# Fitting an antibody to a RelE/ParE family toxin

A leucine at the start of a helix marks the centre of this site, where both chains of an antibody Fv meet it. It belongs to our target, a bacterial RelE/ParE family toxin from a type II toxin-antitoxin system.

Target sequence: MNGAATQVASRQYDEDFFRLPLGVQQHVQSKVDAMGARLATFPHYRMKGSNQCRLRVGDYRVIYRFDVANGEIYLVAIGHRREIYLDKT

Starting design: VH: QVQLVQSGAEVKKPGSSVKVSCKASGYDYFKGPDSWVRQAPGQGLEYLGYIFPRRNYQNYNDKFKGRVTITADKSTSTAYMELSSLRSEDTAVYYCARVEYDDDGVIFEVWGQGTMVTVSS VL: DVVMTQSPLSLPVTLGQPASISCRSSQSLYYPGFGDELYWFQQRPGQSPRRLIYKGGNRDSGVPDRFSGSGSGTDFTLKISRVEAEDVGVYYCMQDRQPPETFGQGTKLEIK

Computed backbone of the complex, before any changes:
């Protein structure tokens, strides 16, 4: 069995993800996969006052939670850094 | 080393359908999207659409007006492109392409060898 | 649809000399945070297409450094610094900014 983390995406994440150009989708997916391959040792950035983390992909942000024990990544939202936090308020 | 192997050439009559397969070797799951492009004889490249199997999402070029269906079987790392209501102008070589990346995160694209589909009366 | 216009459509080049191919889009290909969604492909005679350049100027893995992409917005250029015999083929630009993805008409590079 592959040691990479299982990824579960919210409806909101997928709606925004699939609006991205295909090449951007590929880029984002490769970064999420790389994080999942080393989930326990990845330098996760926890957002202040939140149980959510962010992953930077260029000027875009993936908002996520993770569970090392179960090997899971929960993809919450994706968007441009200037817009992602406005949409979450 | 990743290779994409497509099904063999087909000769079809107008109004019928064709289903082209694209199987990966050298890895055992879809990492990213599987895209489909065609090339009529002596012509340029034309985009058909893609499937993102890990989320069961498809996106098609509206030019084909619902005649294209792209599916995937994750267990065999095989994608399928089906084009229905064939016309003579659908005569082309059909290619699949996928994104790969190595353990260092270097991204590259892999193409199948192409499948000639001939539509004639 | 975004229209991609290449020039020239036929490009005879002497071995060892530079080659330059222009691609212009009917609208900007810039995507905030990711750059220009412009790609270059090479198709050698009898072969499948091969991606050379992604996002305007980034060489794909295994692409020789004699290939380079430049430009932004609506105007892009693929350059080959010194043409080799293996570079014969048709070169396509493609945009990924606005669905559906669309290709230029192709530029046939030949050794004269």
């Amino acid at each position: 069995m592959n040691g990479a983390a299982t990824q579960v995406a919210s409806r909101q994440y997928d709606e925004d993800f699939f609006r991205l150009p295909l090449g951007v989708q590929q880029h984002v997916q490769s970064k999420v996969d790389a994080m999942g391959a080393r989930l326990a040792t990845f330098p996760h950035y926890r957002m202040k006052g939140s149980n959510q983390c962010r992953l930077r992909v260029g000027d875009y942000r993936v908002i996520y939670r993770f569970d090392v024990a179960n090997g899971e990544i929960y993809l919450v939202a994706i968007g441009h850094r200037r817009e992602i936090y406005l949409d979450k308020t | 080393q990743v290779q994409l192997v497509q099904s063999g050439a087909e000769v079809k009559k107008p109004g019928s359908s064709v289903k082209v397969s694209c199987k990966a070797s050298g890895y055992d799951y879809f990492k990213g999207p599987d895209s489909w492009v065609r090339q009529a004889p002596g012509q340029g490249l034309e985009y058909l659409g893609y499937i993102f199997p890990r989320r069961n999402y498809q996106n098609y070029n509206d030019k084909f007006k619902g005649r294209v269906t792209i599916t995937a079987d994750k267990s065999t790392s095989t994608a399928y492109m089906e084009l229905s209501s064939l016309r003579s102008e659908d005569t082309a070589v059909y290619y699949c392409a996928r994104v790969e990346y190595d353990d260092d995160g270097v991204i590259f694209e892999v193409w199948g060898q192409g499948t000639m589909v001939t539509v004639s009366s | 649809d975004v229209v991609m216009t290449q020039s020239p459509l036929s490009l005879p080049v002497t071995l060892g000399q530079p080659a330059s191919i222009s691609c212009r889009s009917s609208q900007s290909l810039y995507y905030p945070g990711f750059g220009d969604e412009l790609y270059w492909f090479q198709q050698r005679p009898g072969q499948s297409p091969r991606r050379l350049i992604y996002k305007g100027g980034n060489r794909d893995s295994g692409v020789p450094d004699r290939f380079s992409g430049s430009g932004s917005g609506t105007d892009f250029t693929l350059k080959i610094s010194r043409v080799e015999a293996e570079d014969v083929g048709v070169y396509y630009c493609m945009q990924d900014r606005q669905p559906p993805e669309t290709f230029g008409q192709g530029t046939k590079l030949e050794i004269k």

All structures and outcomes here are computed, not measured. Binder residues carry H: for the heavy chain or L: for the light chain, and target residues have no prefix. Numbering runs sequentially along each chain and follows no antibody scheme.

The central leucine is Leu22. The heavy chain covers Phe17, Phe18 and the helix bearing Gln25, Gln26 and Asp33, while the light chain covers Pro21, Val24 and Tyr60. Each trial modifies the best design so far, called the reference.

## 1. H:Tyr57Trp + L:Lys55Leu

H:Tyr57, in CDR-H2, rests against Phe18, while L:Lys55, in CDR-L2, grazes Gly23 and Val24. The model reports greatly impaired binding for this pair. It finds no reliable pose, so there are no new contacts to inspect. Tryptophan may be too bulky beside Phe18, but either change could be responsible. The starting design remains the reference.

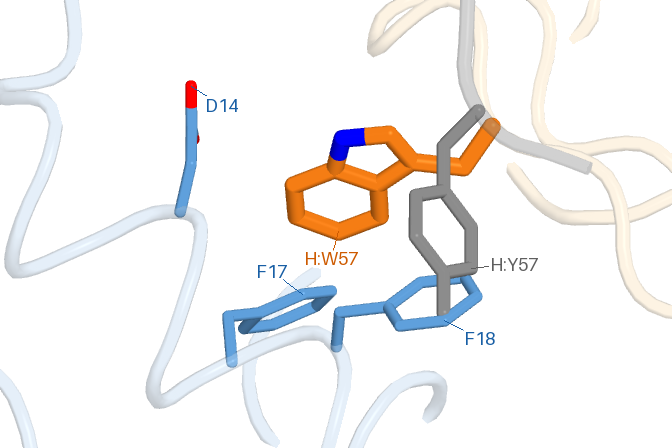
H:Tyr57Trp beside Asp14, Phe17 and Phe18, with the old side chain gray, the new one orange and target residues blue. Here and below, any dashes link polar atoms that lie close in one sampled model; the text counts only contacts that most of the models share.

## 2. H:Tyr50Thr + L:Glu101Asp

H:Tyr50, in CDR-H2, lies against Leu22 and hydrogen-bonds to Gln25. L:Glu101, in CDR-L3, just brushes Leu22. Predicted binding after these changes is worse than that of the reference, and both are dropped.

Threonine still touches Leu22 and aspartate still brushes it, but the Gln25 bond disappears, as does the H:Arg54 salt bridge to Asp33. New contacts, including a bond from H:Ser35 to Gln26, apparently fail to compensate. Threonine is probably too short to reach Gln25, though its effect is not isolated.

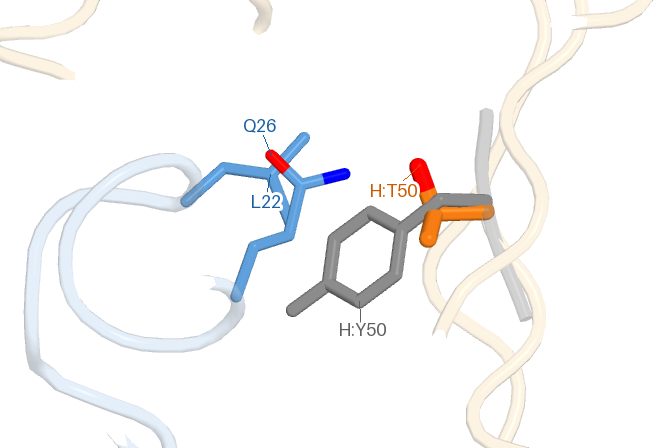
H:Tyr50Thr with Leu22 and Gln26, the old binder superimposed on the new pose.

## 3. L:Tyr31Leu

L:Tyr31, in CDR-L1, nestles among Leu20, Pro21 and Tyr60. In short, leucine here pushes predicted binding sharply downward. No dependable pose emerges, and tyrosine stays. A flat ring can lie against both proline and another aromatic ring, a fit that branched leucine probably cannot reproduce.

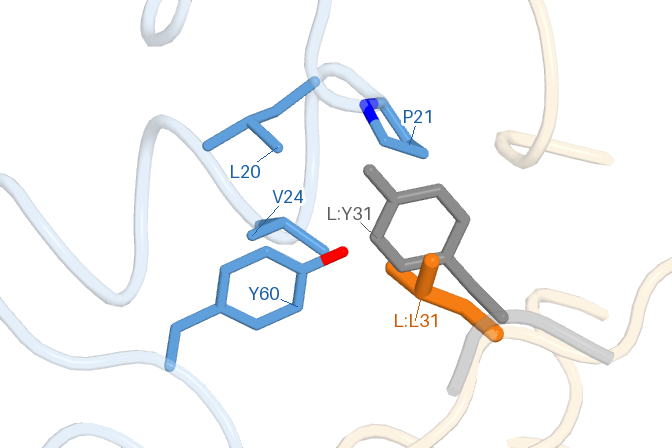
L:Tyr31Leu among Leu20, Pro21, Val24 and Tyr60.

## 4. H:Tyr50Phe + H:Tyr57Ile

The first change removes the hydroxyl that bonds to Gln25, leaving a ring beside Leu22. The second replaces the ring touching Phe18 with a branched side chain. According to the model, the pair likely diminishes binding severely, and it is discarded. The complex cannot be placed with confidence. Losing the Gln25 bond is a plausible cause, but this trial alone cannot divide the blame.

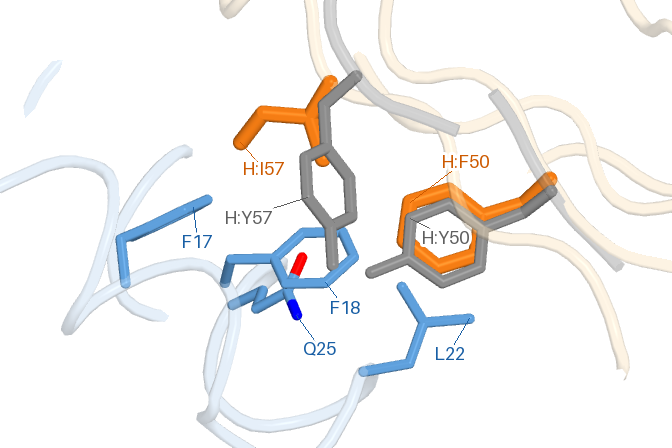
H:Tyr50Phe + H:Tyr57Ile with Phe17, Phe18, Leu22 and Gln25.

## 5. L:Pro32Ser

L:Pro32, in CDR-L1, makes only glancing contact with Tyr60 and His80. Set against the reference, the serine variant roughly matches it in predicted binding, so proline stays.

Serine hydrogen-bonds to Asp59 and His80, and the L:Gly33 backbone also bonds to Asp59. At the rim of the site, such bonds may merely replace bonds to water, or be offset by the loss of proline's rigidity.

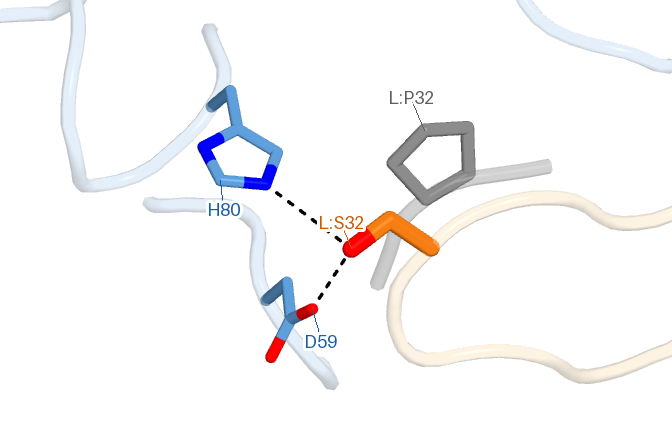
L:Pro32Ser beside Asp59 and His80.

## 6. H:Pro33Lys + H:Ile107Tyr

H:Pro33, in CDR-H1, sits against Leu22 and Gln26, and H:Ile107, in CDR-H3, touches Ser30. The changes yield a binder expected to grip far less firmly than the reference, and neither is kept. No trustworthy pose results. Both replacements are larger and may crowd the target helix, although their effects cannot be separated.

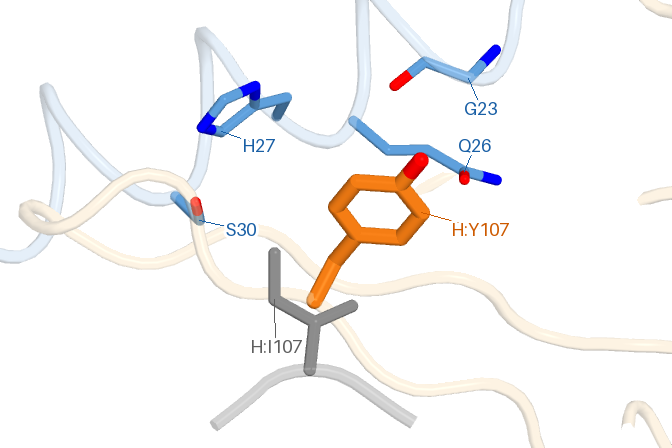
H:Ile107Tyr with Gly23, Gln26, His27 and Ser30, the variant superimposed on the earlier design's pose.

## 7. H:Tyr57Ile

The tyrosine against Phe18 becomes isoleucine, this time alone. The model reports improved binding, and the variant becomes the reference.

Isoleucine contacts both Phe17 and Phe18, and the pose shifts. H:Phe52 leaves Phe18 for Leu22, Gln25 and Gln26, while H:Arg55 leaves Ala9 and Phe18. A compact hydrophobic side chain seems to let the loop settle better against the helix. The result also points to H:Tyr50Phe as the likely liability in trial 4.

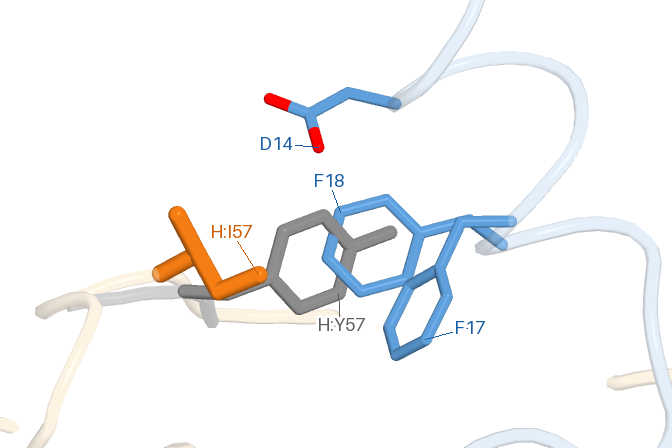
H:Tyr57Ile with Asp14, Phe17 and Phe18, the old binder superimposed on the new pose.

## 8. H:Tyr50Lys + H:Asp103Gln

H:Tyr50 now touches Phe18 and Leu22 while bonding to Gln25. H:Asp103, in CDR-H3, forms a salt bridge with Lys31. Modelled binding after these changes is far worse than that of the reference, which stands. Without a credible pose we can only infer causes: one change puts a charge beside hydrophobic residues, and the other removes the charged partner of Lys31.

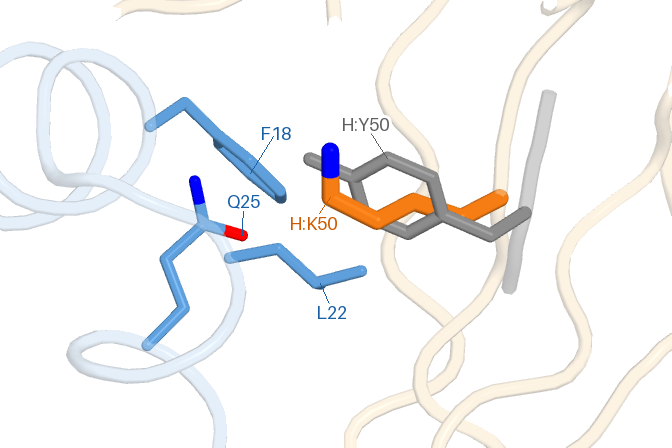
H:Tyr50Lys beside Phe18, Leu22 and Gln25.

## 9. H:Tyr50His + L:Phe34Tyr

H:Tyr50, contacting Phe18, Leu22 and Gln25, receives a smaller ring. L:Phe34, which lies against Val24 and Tyr60 from CDR-L1, receives a hydroxyl. Put simply, the pair pushes predicted binding strongly upward, and both changes enter the reference.

Histidine gives up Phe18 but keeps the Leu22 contact and Gln25 bond. L:Tyr34 retains its neighbours and adds packing and a hydrogen bond with His27. Elsewhere, H:Phe52 regains Phe18, L:Pro99 meets Arg19 and Leu20, and L:Glu37 loses Pro21. Both new rings combine packing with a polar bond, so either could contribute.

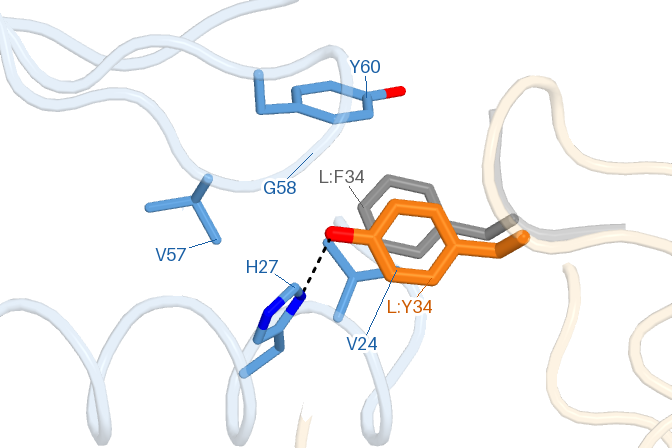
L:Phe34Tyr with Val24, His27, Val57, Gly58 and Tyr60.

## 10. H:His50Tyr

The histidine touching Leu22 and bonding to Gln25 reverts to tyrosine, with L:Tyr34 left in place. By the model's account, this likely diminishes binding, so histidine stays.

Tyrosine also bonds to Gln25 and touches Leu22 and Phe18, but H:Phe52 loses Phe18 and L:Pro99 loses Arg19. Histidine thus earns credit of its own, perhaps because its smaller ring lets other residues approach the target.

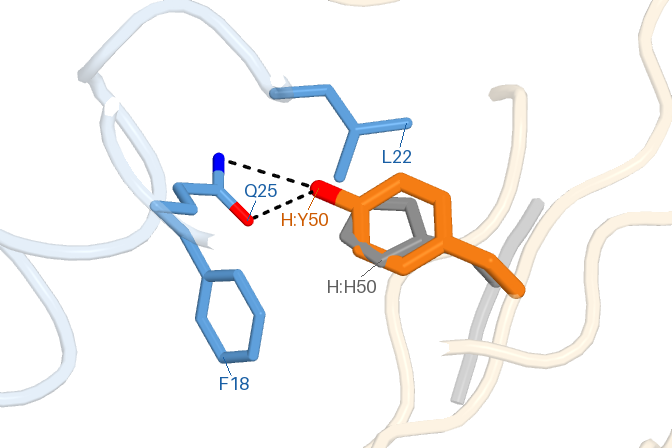
H:His50Tyr beside Phe18, Leu22 and Gln25.

## 11. L:Pro32Ser

In the current reference, L:Pro32 skims Asp59, Tyr60 and His80. In computed standing, the serine variant about matches the reference, and it is not adopted. Serine bonds to His80, but again a polar contact at the edge seems to return no more than it costs.

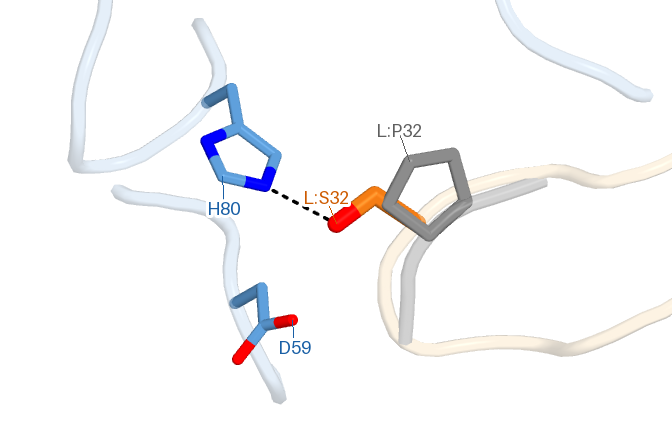
L:Pro32Ser with Asp59 and His80.

## 12. H:Lys31Tyr

H:Lys31, in CDR-H1, has no persistent contact with the target. Tyrosine yields a binder predicted to hold less firmly than the reference, so lysine stays.

Tyrosine finds no lasting partner either. H:Tyr101 gains contact with His27, while the H:Val99 backbone loses its bond to Gln26. Direct contacts do not explain the result, and an indirect effect on loop shape is possible.

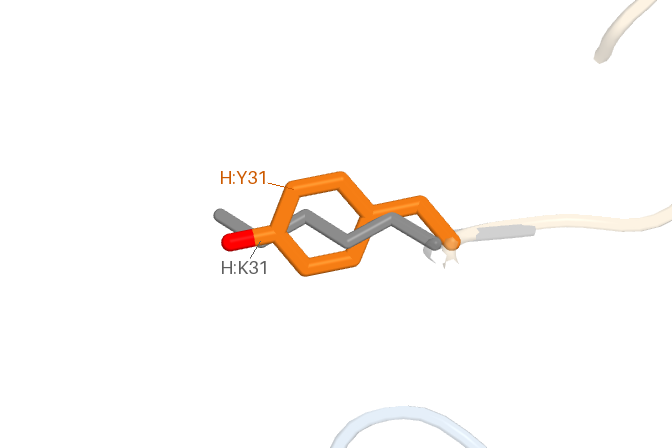
H:Lys31Tyr, with no target residue near enough to be drawn.

## 13. H:Ile57Tyr + L:Pro32Ser

H:Ile57 presses against Phe17 and Phe18, while L:Pro32 lightly touches Asp59, Tyr60 and His80. The model reports heavily impaired binding, and the reference is unchanged.

Tyrosine keeps only Phe18, the H:His50 bond to Gln25 breaks, and H:Phe52 loses Phe18. Serine bonds to Asp59 and touches His80. Since serine alone is about neutral, suspicion falls on tyrosine.

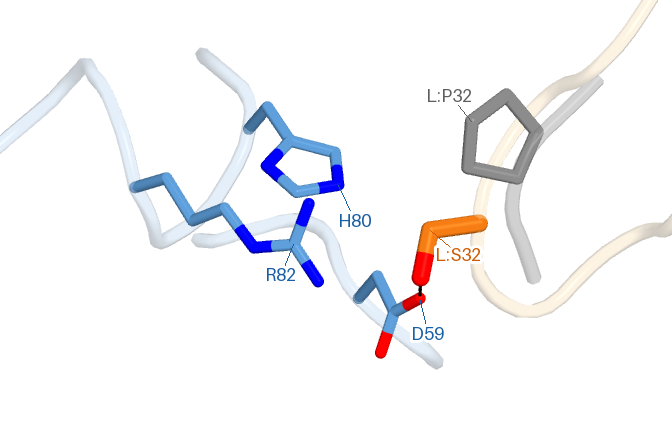
L:Pro32Ser with Asp59, His80 and Arg82.

## 14. H:Ile57Tyr

Now only the isoleucine against Phe17 and Phe18 changes. Predicted binding is far worse than that of the reference, and isoleucine is retained.

Again tyrosine touches only Phe18 and H:His50 loses its Gln25 bond. H:Phe52 also parts from Gln26. This change suffices for a large loss, probably because the bigger ring unseats its CDR-H2 neighbours.

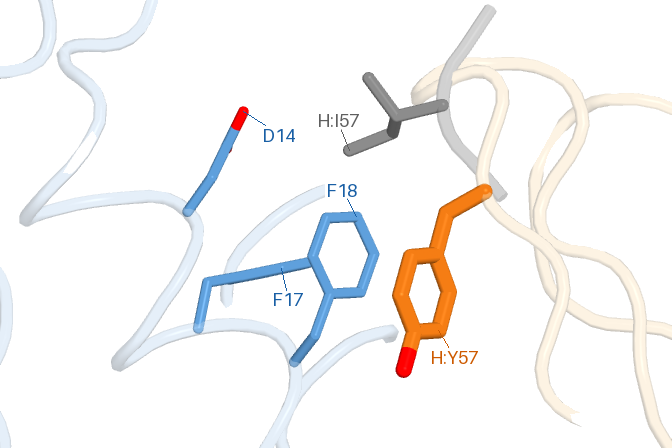
H:Ile57Tyr beside Asp14, Phe17 and Phe18.

## 15. H:Arg54Lys

H:Arg54, in CDR-H2, lies against Asp33 and forms a salt bridge with it. In essence, lysine pushes modelled binding downward, so arginine stays. Lysine preserves both interactions, leaving the loss unexplained by contacts. Arginine's broad guanidinium group may simply pair better with the carboxylate.

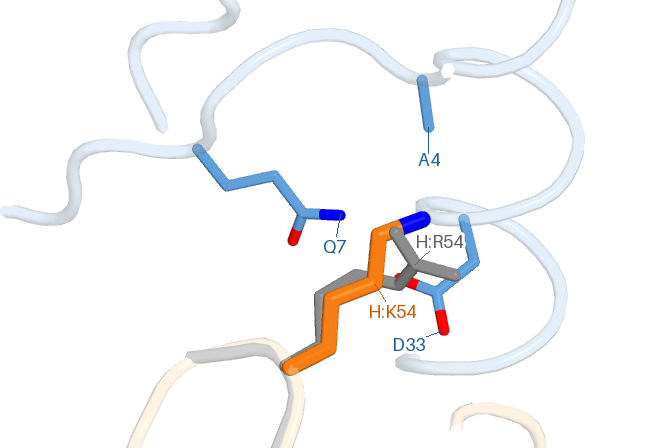
H:Arg54Lys with Ala4, Gln7 and Asp33.

## 16. H:Ile57Tyr + H:Val99Asn

H:Ile57 contacts Phe17 and Phe18, and H:Val99, in CDR-H3, bonds to Gln26 through its backbone. The model suggests that the pair likely diminishes binding, and neither change is kept.

Here tyrosine reaches Asp14, Phe17 and Phe18 and bonds to the Phe18 backbone. However, asparagine only grazes Gln26, and H:Phe52 loses Phe18. The setback is milder than with tyrosine alone, possibly because the H:His50 bond to Gln25 survives.

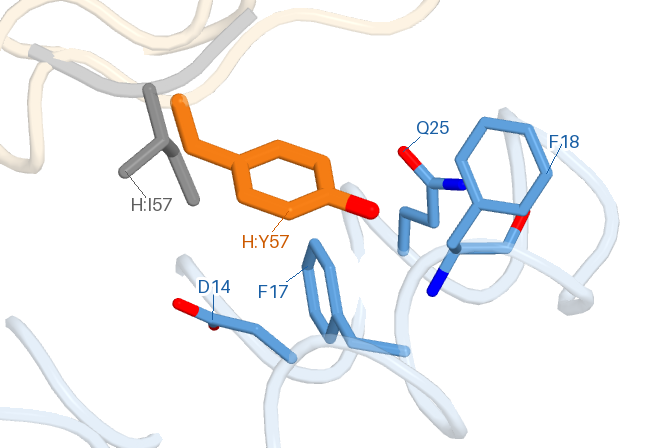
H:Ile57Tyr with Asp14, Phe17, Phe18 and Gln25.

## 17. H:Arg54Lys + H:Ile57Tyr

These changes replace the arginine paired with Asp33 and the isoleucine against Phe17 and Phe18. Set against the reference, the variant is predicted to underperform by a wide margin, and it is discarded.

Lysine keeps the salt bridge and adds contact with Gln29, but tyrosine misses Phe17. H:His50 loses its Gln25 bond, and H:Phe52 loses Phe18 and Gln26. The pattern resembles trial 14, suggesting the same disturbance of CDR-H2.

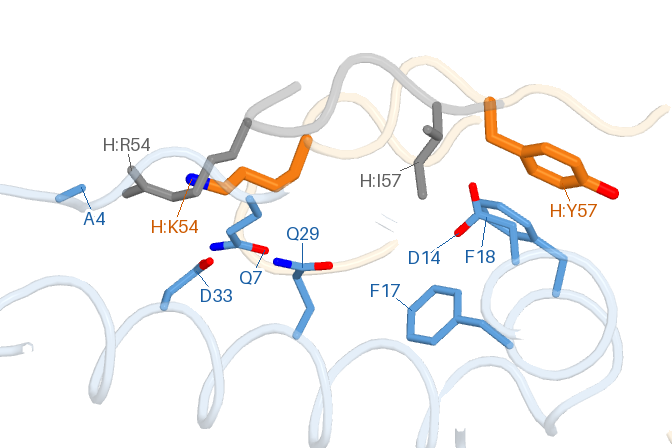
H:Arg54Lys + H:Ile57Tyr with Ala4, Gln7, Asp14, Phe17, Phe18, Gln29 and Asp33.

## What this target wants

The best design comes from trial 9 and carries H:Tyr50His + H:Tyr57Ile + L:Phe34Tyr. Its predicted binding is far better than that of the start, and its interface is modelled with confidence.

Final design: VH: QVQLVQSGAEVKKPGSSVKVSCKASGYDYFKGPDSWVRQAPGQGLEYLGHIFPRRNIQNYNDKFKGRVTITADKSTSTAYMELSSLRSEDTAVYYCARVEYDDDGVIFEVWGQGTMVTVSS VL: DVVMTQSPLSLPVTLGQPASISCRSSQSLYYPGYGDELYWFQQRPGQSPRRLIYKGGNRDSGVPDRFSGSGSGTDFTLKISRVEAEDVGVYYCMQDRQPPETFGQGTKLEIK

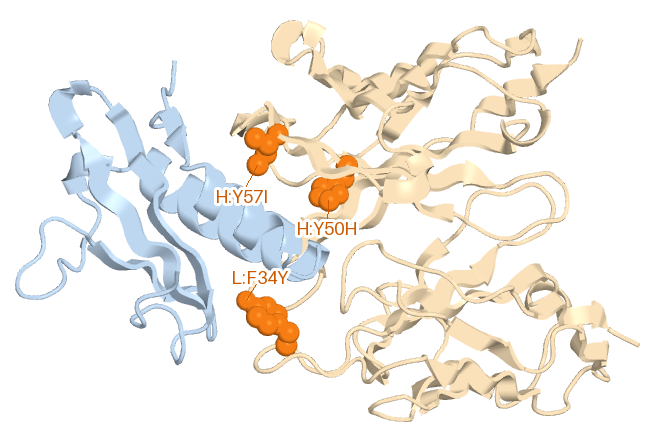
The whole final complex, with the target pale blue, the binder pale orange and side chains that differ from the start as orange spheres.

The predictions favor a close enclosure of Leu22 by H:Pro33, H:His50, H:Phe52 and L:Glu101, with L:Asp96 bonding to the backbone of Leu22 and Gly23. At H:50 they prefer a small ring able to bond to Gln25, and at H:57 a compact hydrophobic side chain against Phe17 and Phe18.

On the light chain they favor an aromatic ring at L:31 against Pro21 and Tyr60. Tyrosine at L:34 adds a bond to His27, although that change is never tried alone. Salt bridges flank the site, joining H:Arg54 to Asp33, H:Arg55 to Asp14 and H:Asp103 to Lys31, with arginine preferred over lysine at H:54.

The predictions argue against large rings at H:57, leucine at L:31 and tyrosine at H:31. On the weaker evidence of paired changes, they also discourage threonine, phenylalanine or lysine at H:50 and added bulk at H:33 and H:107. Extra hydrogen bonds from L:32 at the rim bring no clear gain, so the priority is a snug central fit that preserves the bonds to Gln25 and Gln26.